# Interface mutations in a minibinder against an ArsR family regulator

A helical phenylalanine stands out among the many charged side chains of this site on an ArsR family transcriptional regulator from Bacillota. With a neighboring methionine and isoleucine, it offers a hydrophobic patch to a 74-residue minibinder. All structures and binding effects described here are computed rather than measured, and may be mistaken.

Target sequence: MGKISNSIYKARAKIAKALAHWLRIEIVDLLAEEGEKCVCELTEALDASQSVISKHLSTLKEAGIIDSRKEGLNVYYFLETPCIVEFFSCLDDVIMKEFKRKRKKINNIFRPKKN

Starting binder sequence: QTYAEVFFEQQLAAAGSERDRHRTKQFARFFRKAGLDLDVMRLFVAEVAKDDEFYQQRFRDLVRFKAEWDAANQ

A model of the two together, with the target as the first chain:
């Protein structure tokens, strides 16, 4: 069986795969909301171990979603591509649409059509 | 100024940690996405945040605050 590879779609999938973890989404969202953070500041905000957060930061950095800079003895992480936050907003709209539809269905049950 | 704006200003001012502040901002974002509709938010919290005590408590607080707000502004 032959397989045709499309390098553009593989590149897109690499980025999407780096975001396919709830903690990585939260890290990116926090960096977008509050600006650059070192690992200790992320640990305080996310209530996760430093080793777990560092592993996820490495995954995000390898994908090019975040980058880092050294300032003195600290390494600060920052969001490279702010447009990724707009993607999260679209995801939130998809999530919330289900509940708006459920709410509308409940209203129809409580207020059935007359005649 | 709406009851929701007052509620979230108070919650953010009272937040004792960056984690609480961050999660409060997330809760507010979803409530705005719900169109500030408590029934939509209730369905969202009940399903998506079923085991999330922070979101469950914030929703109970929001409902209580709105009831108190409505009573005070009669």
């Amino acid at each position: 069986m032959g397989k045709i590879s499309n390098s553009i779609y593989k590149a897109r999938a690499k980025i999407a795969k780096a975001l396919a973890h709830w903690l990585r989404i939260e890290i990116v969202d926090l960096l977008a909301e509050e600006g650059e953070k070192c690992v200790c500041e992320l640990t305080e905000a996310l209530d996760a171990s430093q080793s777990v957060i560092s592993k996820h930061l490495s995954t995000l950095k390898e994908a090019g979603i975040i980058d880092s800079r050294k300032e003195g003895l600290n390494v600060y992480y920052f969001l490279e591509t702010p447009c990724i936050v707009e993607f999260f907003s679209c995801l939130d709209d998809v999530i919330m649409k289900e509940f708006k539809r459920k709410r509308k269905k409940i209203n129809n049950i409580f207020r059935p059509k007359k005649n | 100024q709406t009851y929701a704006e007052v509620f979230f200003e108070q919650q953010l001012a009272a937040a004792g940690s960056e984690r609480d502040r961050h999660r409060t901002k997330q809760f507010a974002r979803f409530f705005r996405k719900a169109g500030l509709d408590l029934d939509v938010m209730r369905l969202f919290v009940a399903e998506v945040a079923k085991d999330d005590e922070f979101y469950q408590q914030r929703f109970r607080d929001l409902v209580r605050f709105k009831a108190e707000w409505d009573a005070a502004n009669q």

The patch consists of target F99, M96 and I95, and the binder's third helix covers it with V40, L43, F44 and V48. Nearby, binder D37, D39 and E47 pair with target R103 and K102. The binder's second helix runs along a largely acidic surface that includes target D29, E33, E34 and D92. Each round makes one mutation in the working design, the best so far, which is initially the starting sequence.

## F to K at position 30

Predicted binding is essentially unchanged. Binder F30, in the second helix, rests against target D92 and M96. Lysine keeps both contacts and forms a salt bridge with D92, while binder R29 trades its own bridge to D92 for one to target E33. The new ion pair may simply replace an existing one. F30 is retained.

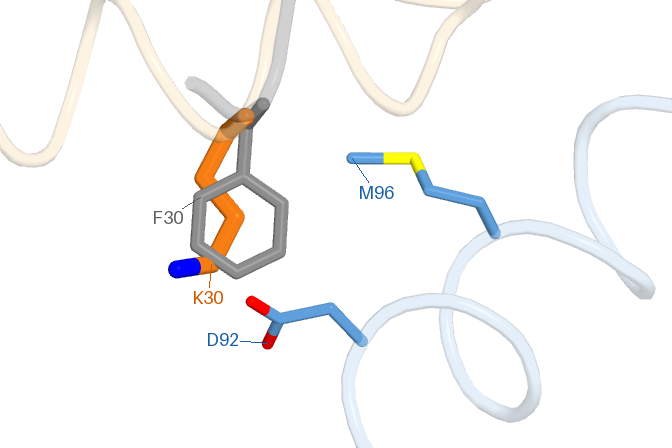
F to K at position 30 beside target D92 and M96, with the old side chain in gray, the new one in orange and target residues in blue. Only one of the repeated predictions is pictured each time, with dashes for its possible hydrogen bonds; the text counts only contacts that most of the models share.

## F to Y at position 30

This variant ranks about level with the working design. Tyrosine preserves the ring's contacts and adds a hydrogen bond to target D92. Elsewhere, binder K33 gains a hydrogen bond to the backbone of target S89, and binder Q26 loses one to target D29. The exchange brings no evident advantage and is not kept.

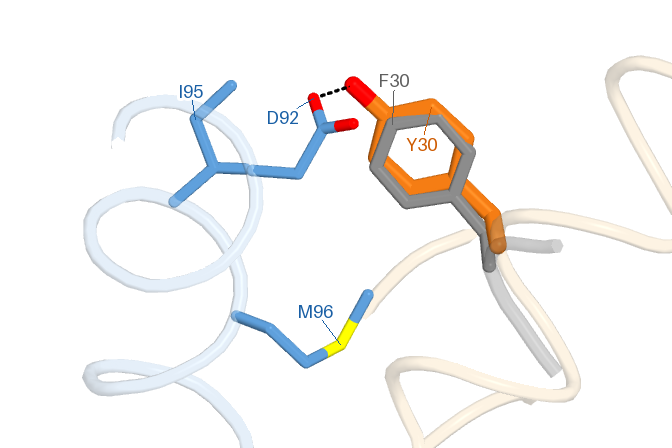
F to Y at position 30, with target D92, I95 and M96.

## F to H at position 44

The predicted effect is negative. Binder F44 lies across target I95, M96 and F99, whereas histidine reaches M96 and F99 but loses I95. A smaller, more polar ring probably covers this hydrophobic patch less well, and F44 stays.

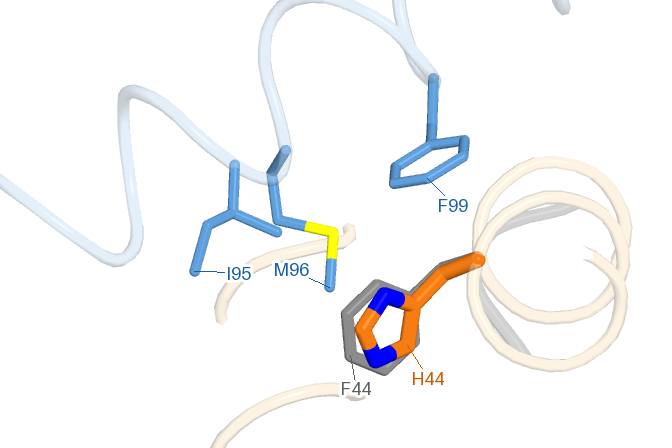
F to H at position 44, with target I95, M96 and F99.

## K to Q at position 25

The mutation leaves predicted binding about the same. Binder K25, in the second helix, forms a salt bridge with target E33, while glutamine only grazes E33 and E34. A new bridge from binder R21 to target E34 may make up for the loss. The working design keeps K25.

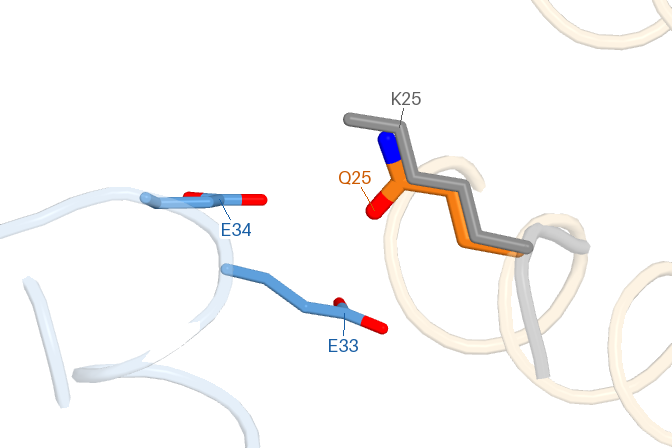
K to Q at position 25, with target E33 and E34.

## F to H at position 30

The predicted effect is neutral. Histidine maintains contact with target D92 and M96 and hydrogen bonds to D92. Other binder residues rearrange: H22 shifts from target E26 to D29, R29 swaps target D92 for E33, and Q26 loses its hydrogen bond to target D29. Another polar link to D92 thus yields no net gain, and the mutation is set aside.

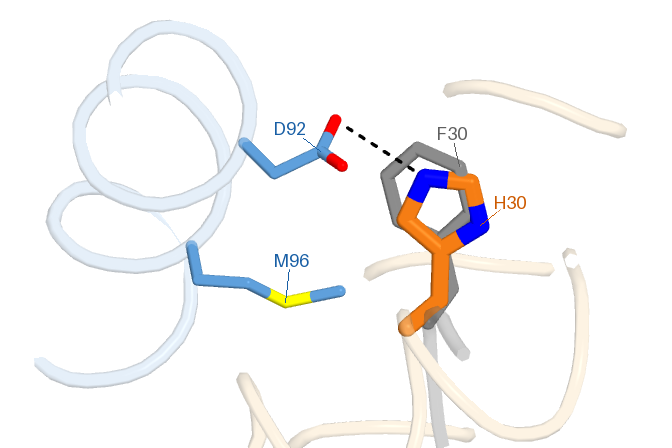
F to H at position 30, with target D92 and M96.

## A to E at position 34

This variant is a far poorer predicted binder. Binder A34, late in the second helix, sits against target M96. Glutamate keeps that contact and gains a salt bridge with target K100, but binder Q26, R29 and K33 lose interactions with target D29, D92 and D93, respectively. A larger, negative side chain near D92 and D93 plausibly disturbs the helix's fit at a cost well beyond what one ion pair repays. Alanine remains.

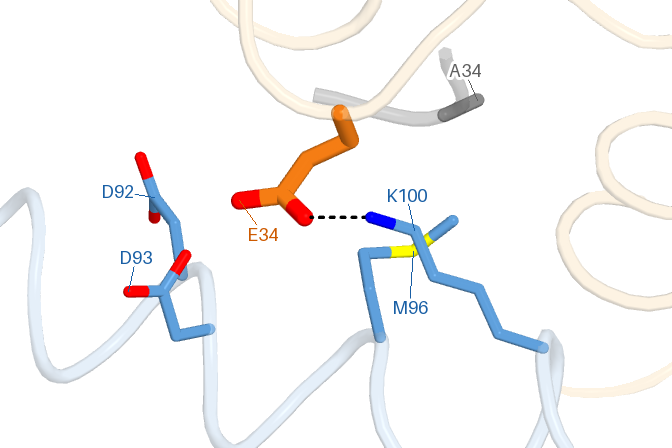
A to E at position 34, with target D92, D93, M96 and K100.

## F to I at position 30

Isoleucine scores about even with the working design. It makes only glancing contact with target D92 and M96, so close aromatic packing here appears dispensable. Position 30 accepts charged, polar and aliphatic replacements without benefiting from them, and phenylalanine is left in place.

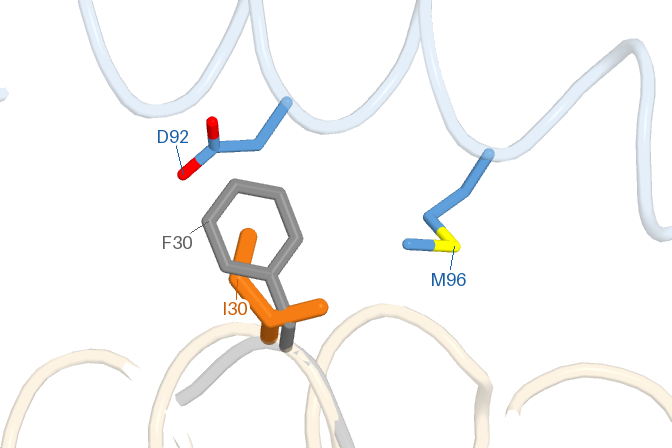
F to I at position 30, with target D92 and M96.

## D to Y at position 37

Predicted binding is reduced. Binder D37, in the loop between the second and third helices, forms a salt bridge with target R103. Tyrosine leans on the arginine without balancing its charge, and binder L43 loses contact with target I106. Either loss could contribute, and the aspartate is kept.

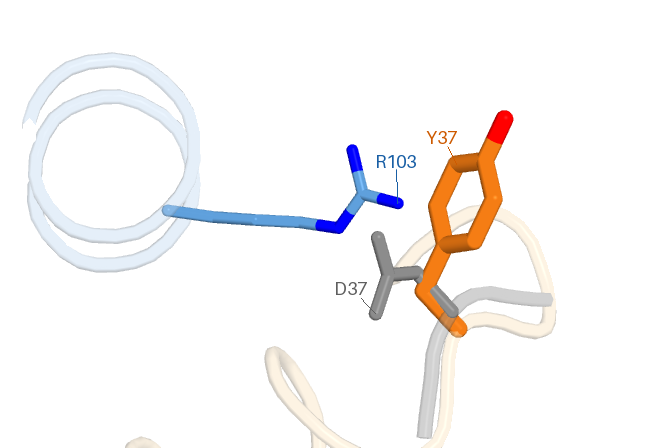
D to Y at position 37, with target R103.

## T to D at position 2

The ranking hardly moves in this round. Position 2 lies in a loop at the binder's N terminus, where neither threonine nor aspartate makes lasting contact with the target. The mutation is not carried forward.

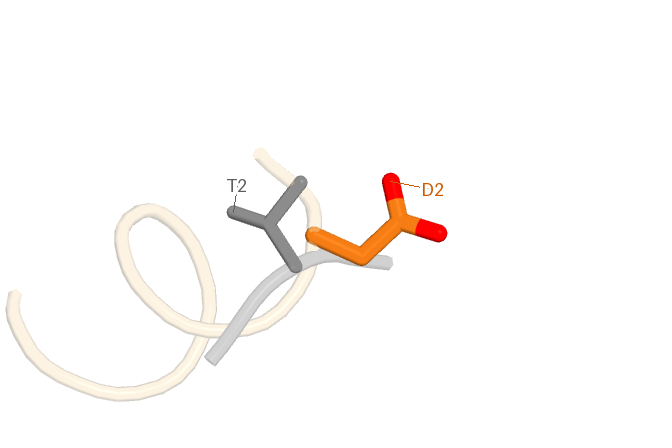
T to D at position 2, with no target residue near enough to be drawn.

## H to F at position 22

The predicted effect is positive. Binder H22, in the second helix, contacts target E26 and L30, and phenylalanine extends this packing to D29. A nonpolar ring probably suits the leucine and the carbon portions of the surrounding acidic side chains. Binder R21 also gains a salt bridge with target E34, while binder Q26 loses its hydrogen bond to D29. F22 enters the working design.

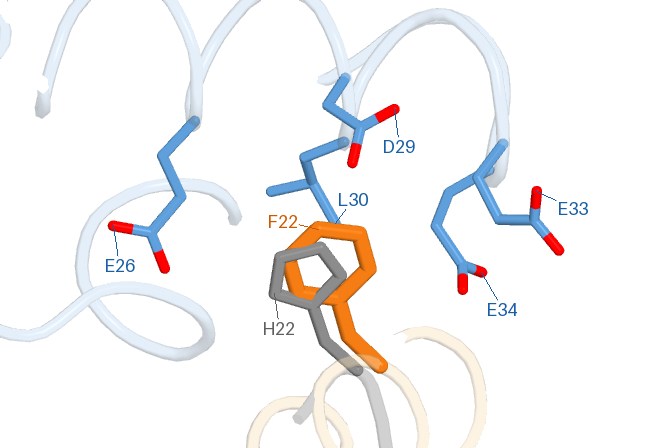
H to F at position 22, with target E26, D29, L30, E33 and E34.

## D to Q at position 37

This variant scores below the working design, which now carries F22. Glutamine gives up the salt bridge and only brushes target R103, although binder Q26 regains its hydrogen bond to target D29. Because two quite different neutral residues both rank worse at position 37, the negative charge is probably what matters. D37 stays.

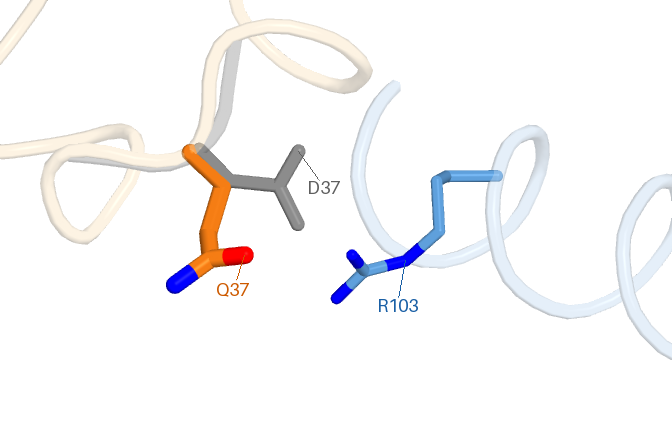
D to Q at position 37, with target R103.

## Q to V at position 26

Predicted binding is improved. By this stage binder Q26 makes only marginal contact with target D29, and valine does the same, so the contacts do not explain the gain. V26 joins F22 in the working design.

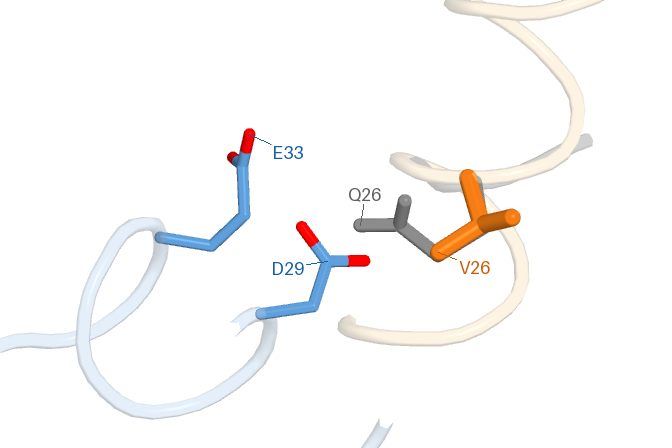
Q to V at position 26, with target D29 and E33.

## R to E at position 32

The charge reversal has no appreciable predicted effect. Although position 32 belongs to the binder's second helix, neither side chain engages the target consistently, which may explain the tolerance. R32 is retained.

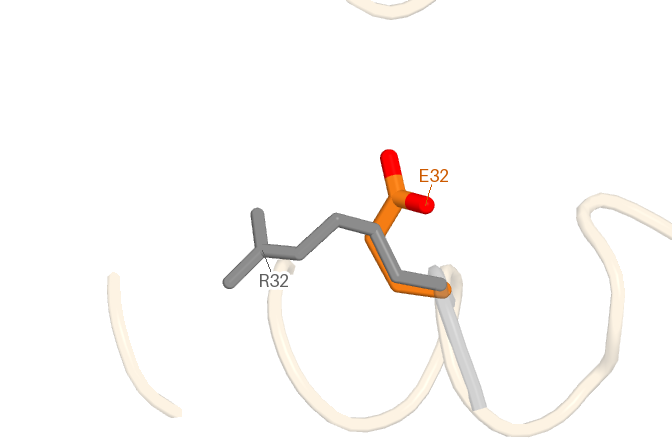
R to E at position 32, with no target residue close enough to be shown.

## D to A at position 39

Alanine ranks about the same as the working design. Binder D39, in the third helix, both touches target R103 and pairs with its charge, and alanine keeps only the packing. This salt bridge seems less important than the one binder D37 makes to the same arginine. The mutation is not adopted.

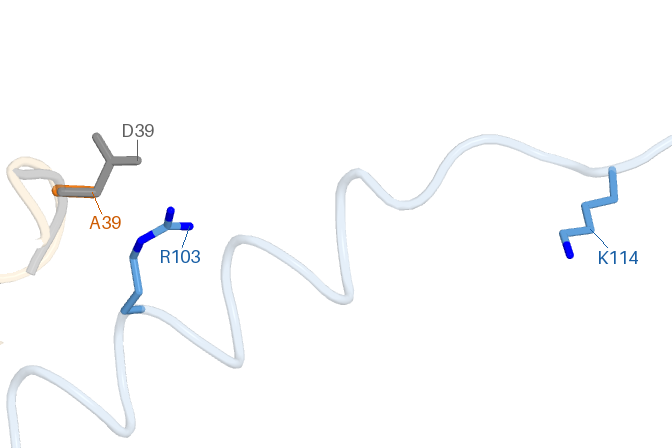
D to A at position 39, with target R103 and K114.

## R to A at position 19

Predicted binding is effectively unchanged. In the working design, binder R19 lies against target A45 and D47 and forms a salt bridge with the latter. Alanine touches only A45. The bridge to this target loop apparently contributes little, as is common for ion pairs exposed to water. R19 remains.

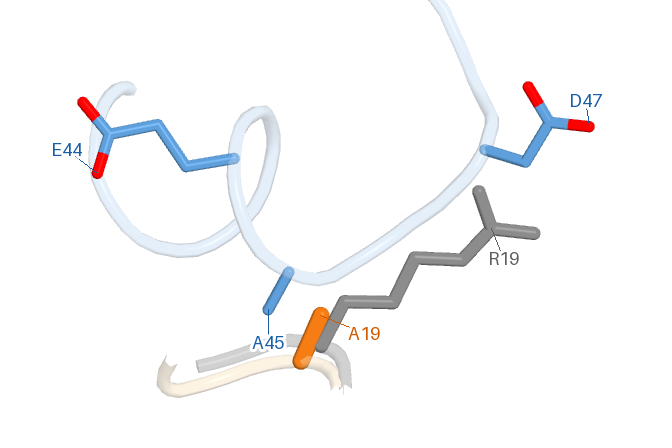
R to A at position 19, with target E44, A45 and D47.

## E to I at position 18

The result is a better predicted binder. Binder E18, in the second helix, pairs with target K37 in the starting model, but in the working design it lacks that bridge and still sits near the like charge of target E34. Isoleucine nestles against target K37, E41 and A45. Relief of repulsion and added packing may both help, and this mutation cannot separate them.

Neighboring binder residues also adjust. R19 leaves target D47 and hydrogen bonds to the backbone of A45, R21 settles against target E34, and K25 hydrogen bonds to the backbone of target E33. I18 is carried forward.

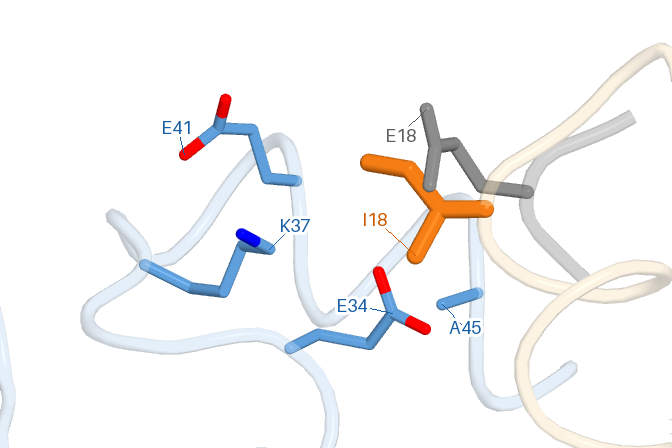
E to I at position 18, with target E34, K37, E41 and A45.

## The design with I18, F22 and V26

The best design overall combines E to I at position 18, H to F at position 22 and Q to V at position 26. It ranks far better than the starting design, and its interface is predicted with confidence.

Final binder sequence: QTYAEVFFEQQLAAAGSIRDRFRTKVFARFFRKAGLDLDVMRLFVAEVAKDDEFYQQRFRDLVRFKAEWDAANQ

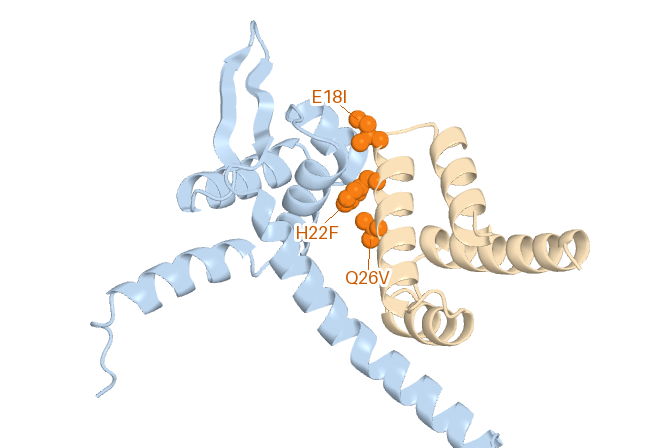
The whole final complex, with the target in pale blue, the binder in pale orange and the side chains that differ from the start as orange spheres.

## What the predictions favor

The predictions favor nonpolar side chains on successive turns of the binder's second helix, despite the acidic surface opposite: isoleucine at 18 against target K37, E41 and A45, phenylalanine at 22 over target L30, and valine at 26 near target D29. Around them, binder R21, K25, R29 and K33 pair with target carboxylates, although the charge at 25 appears dispensable and the other three are untested.

On the third helix, phenylalanine is preferred to histidine at 44 for covering target I95, M96 and F99. Binder V40, L43 and V48 complete that cover in the model but are not varied. An acidic residue is favored at loop position 37, facing target R103, and a small alanine suits position 34 beside target M96.

The changes to avoid are a polar ring at 44, a neutral residue at 37 and, above all, glutamate at 34. Binder positions 2, 19, 30, 32 and 39 tolerate the replacements tried. An added salt bridge or hydrogen bond is not enough to improve predicted binding, and it should be weighed against the neighboring contacts it displaces.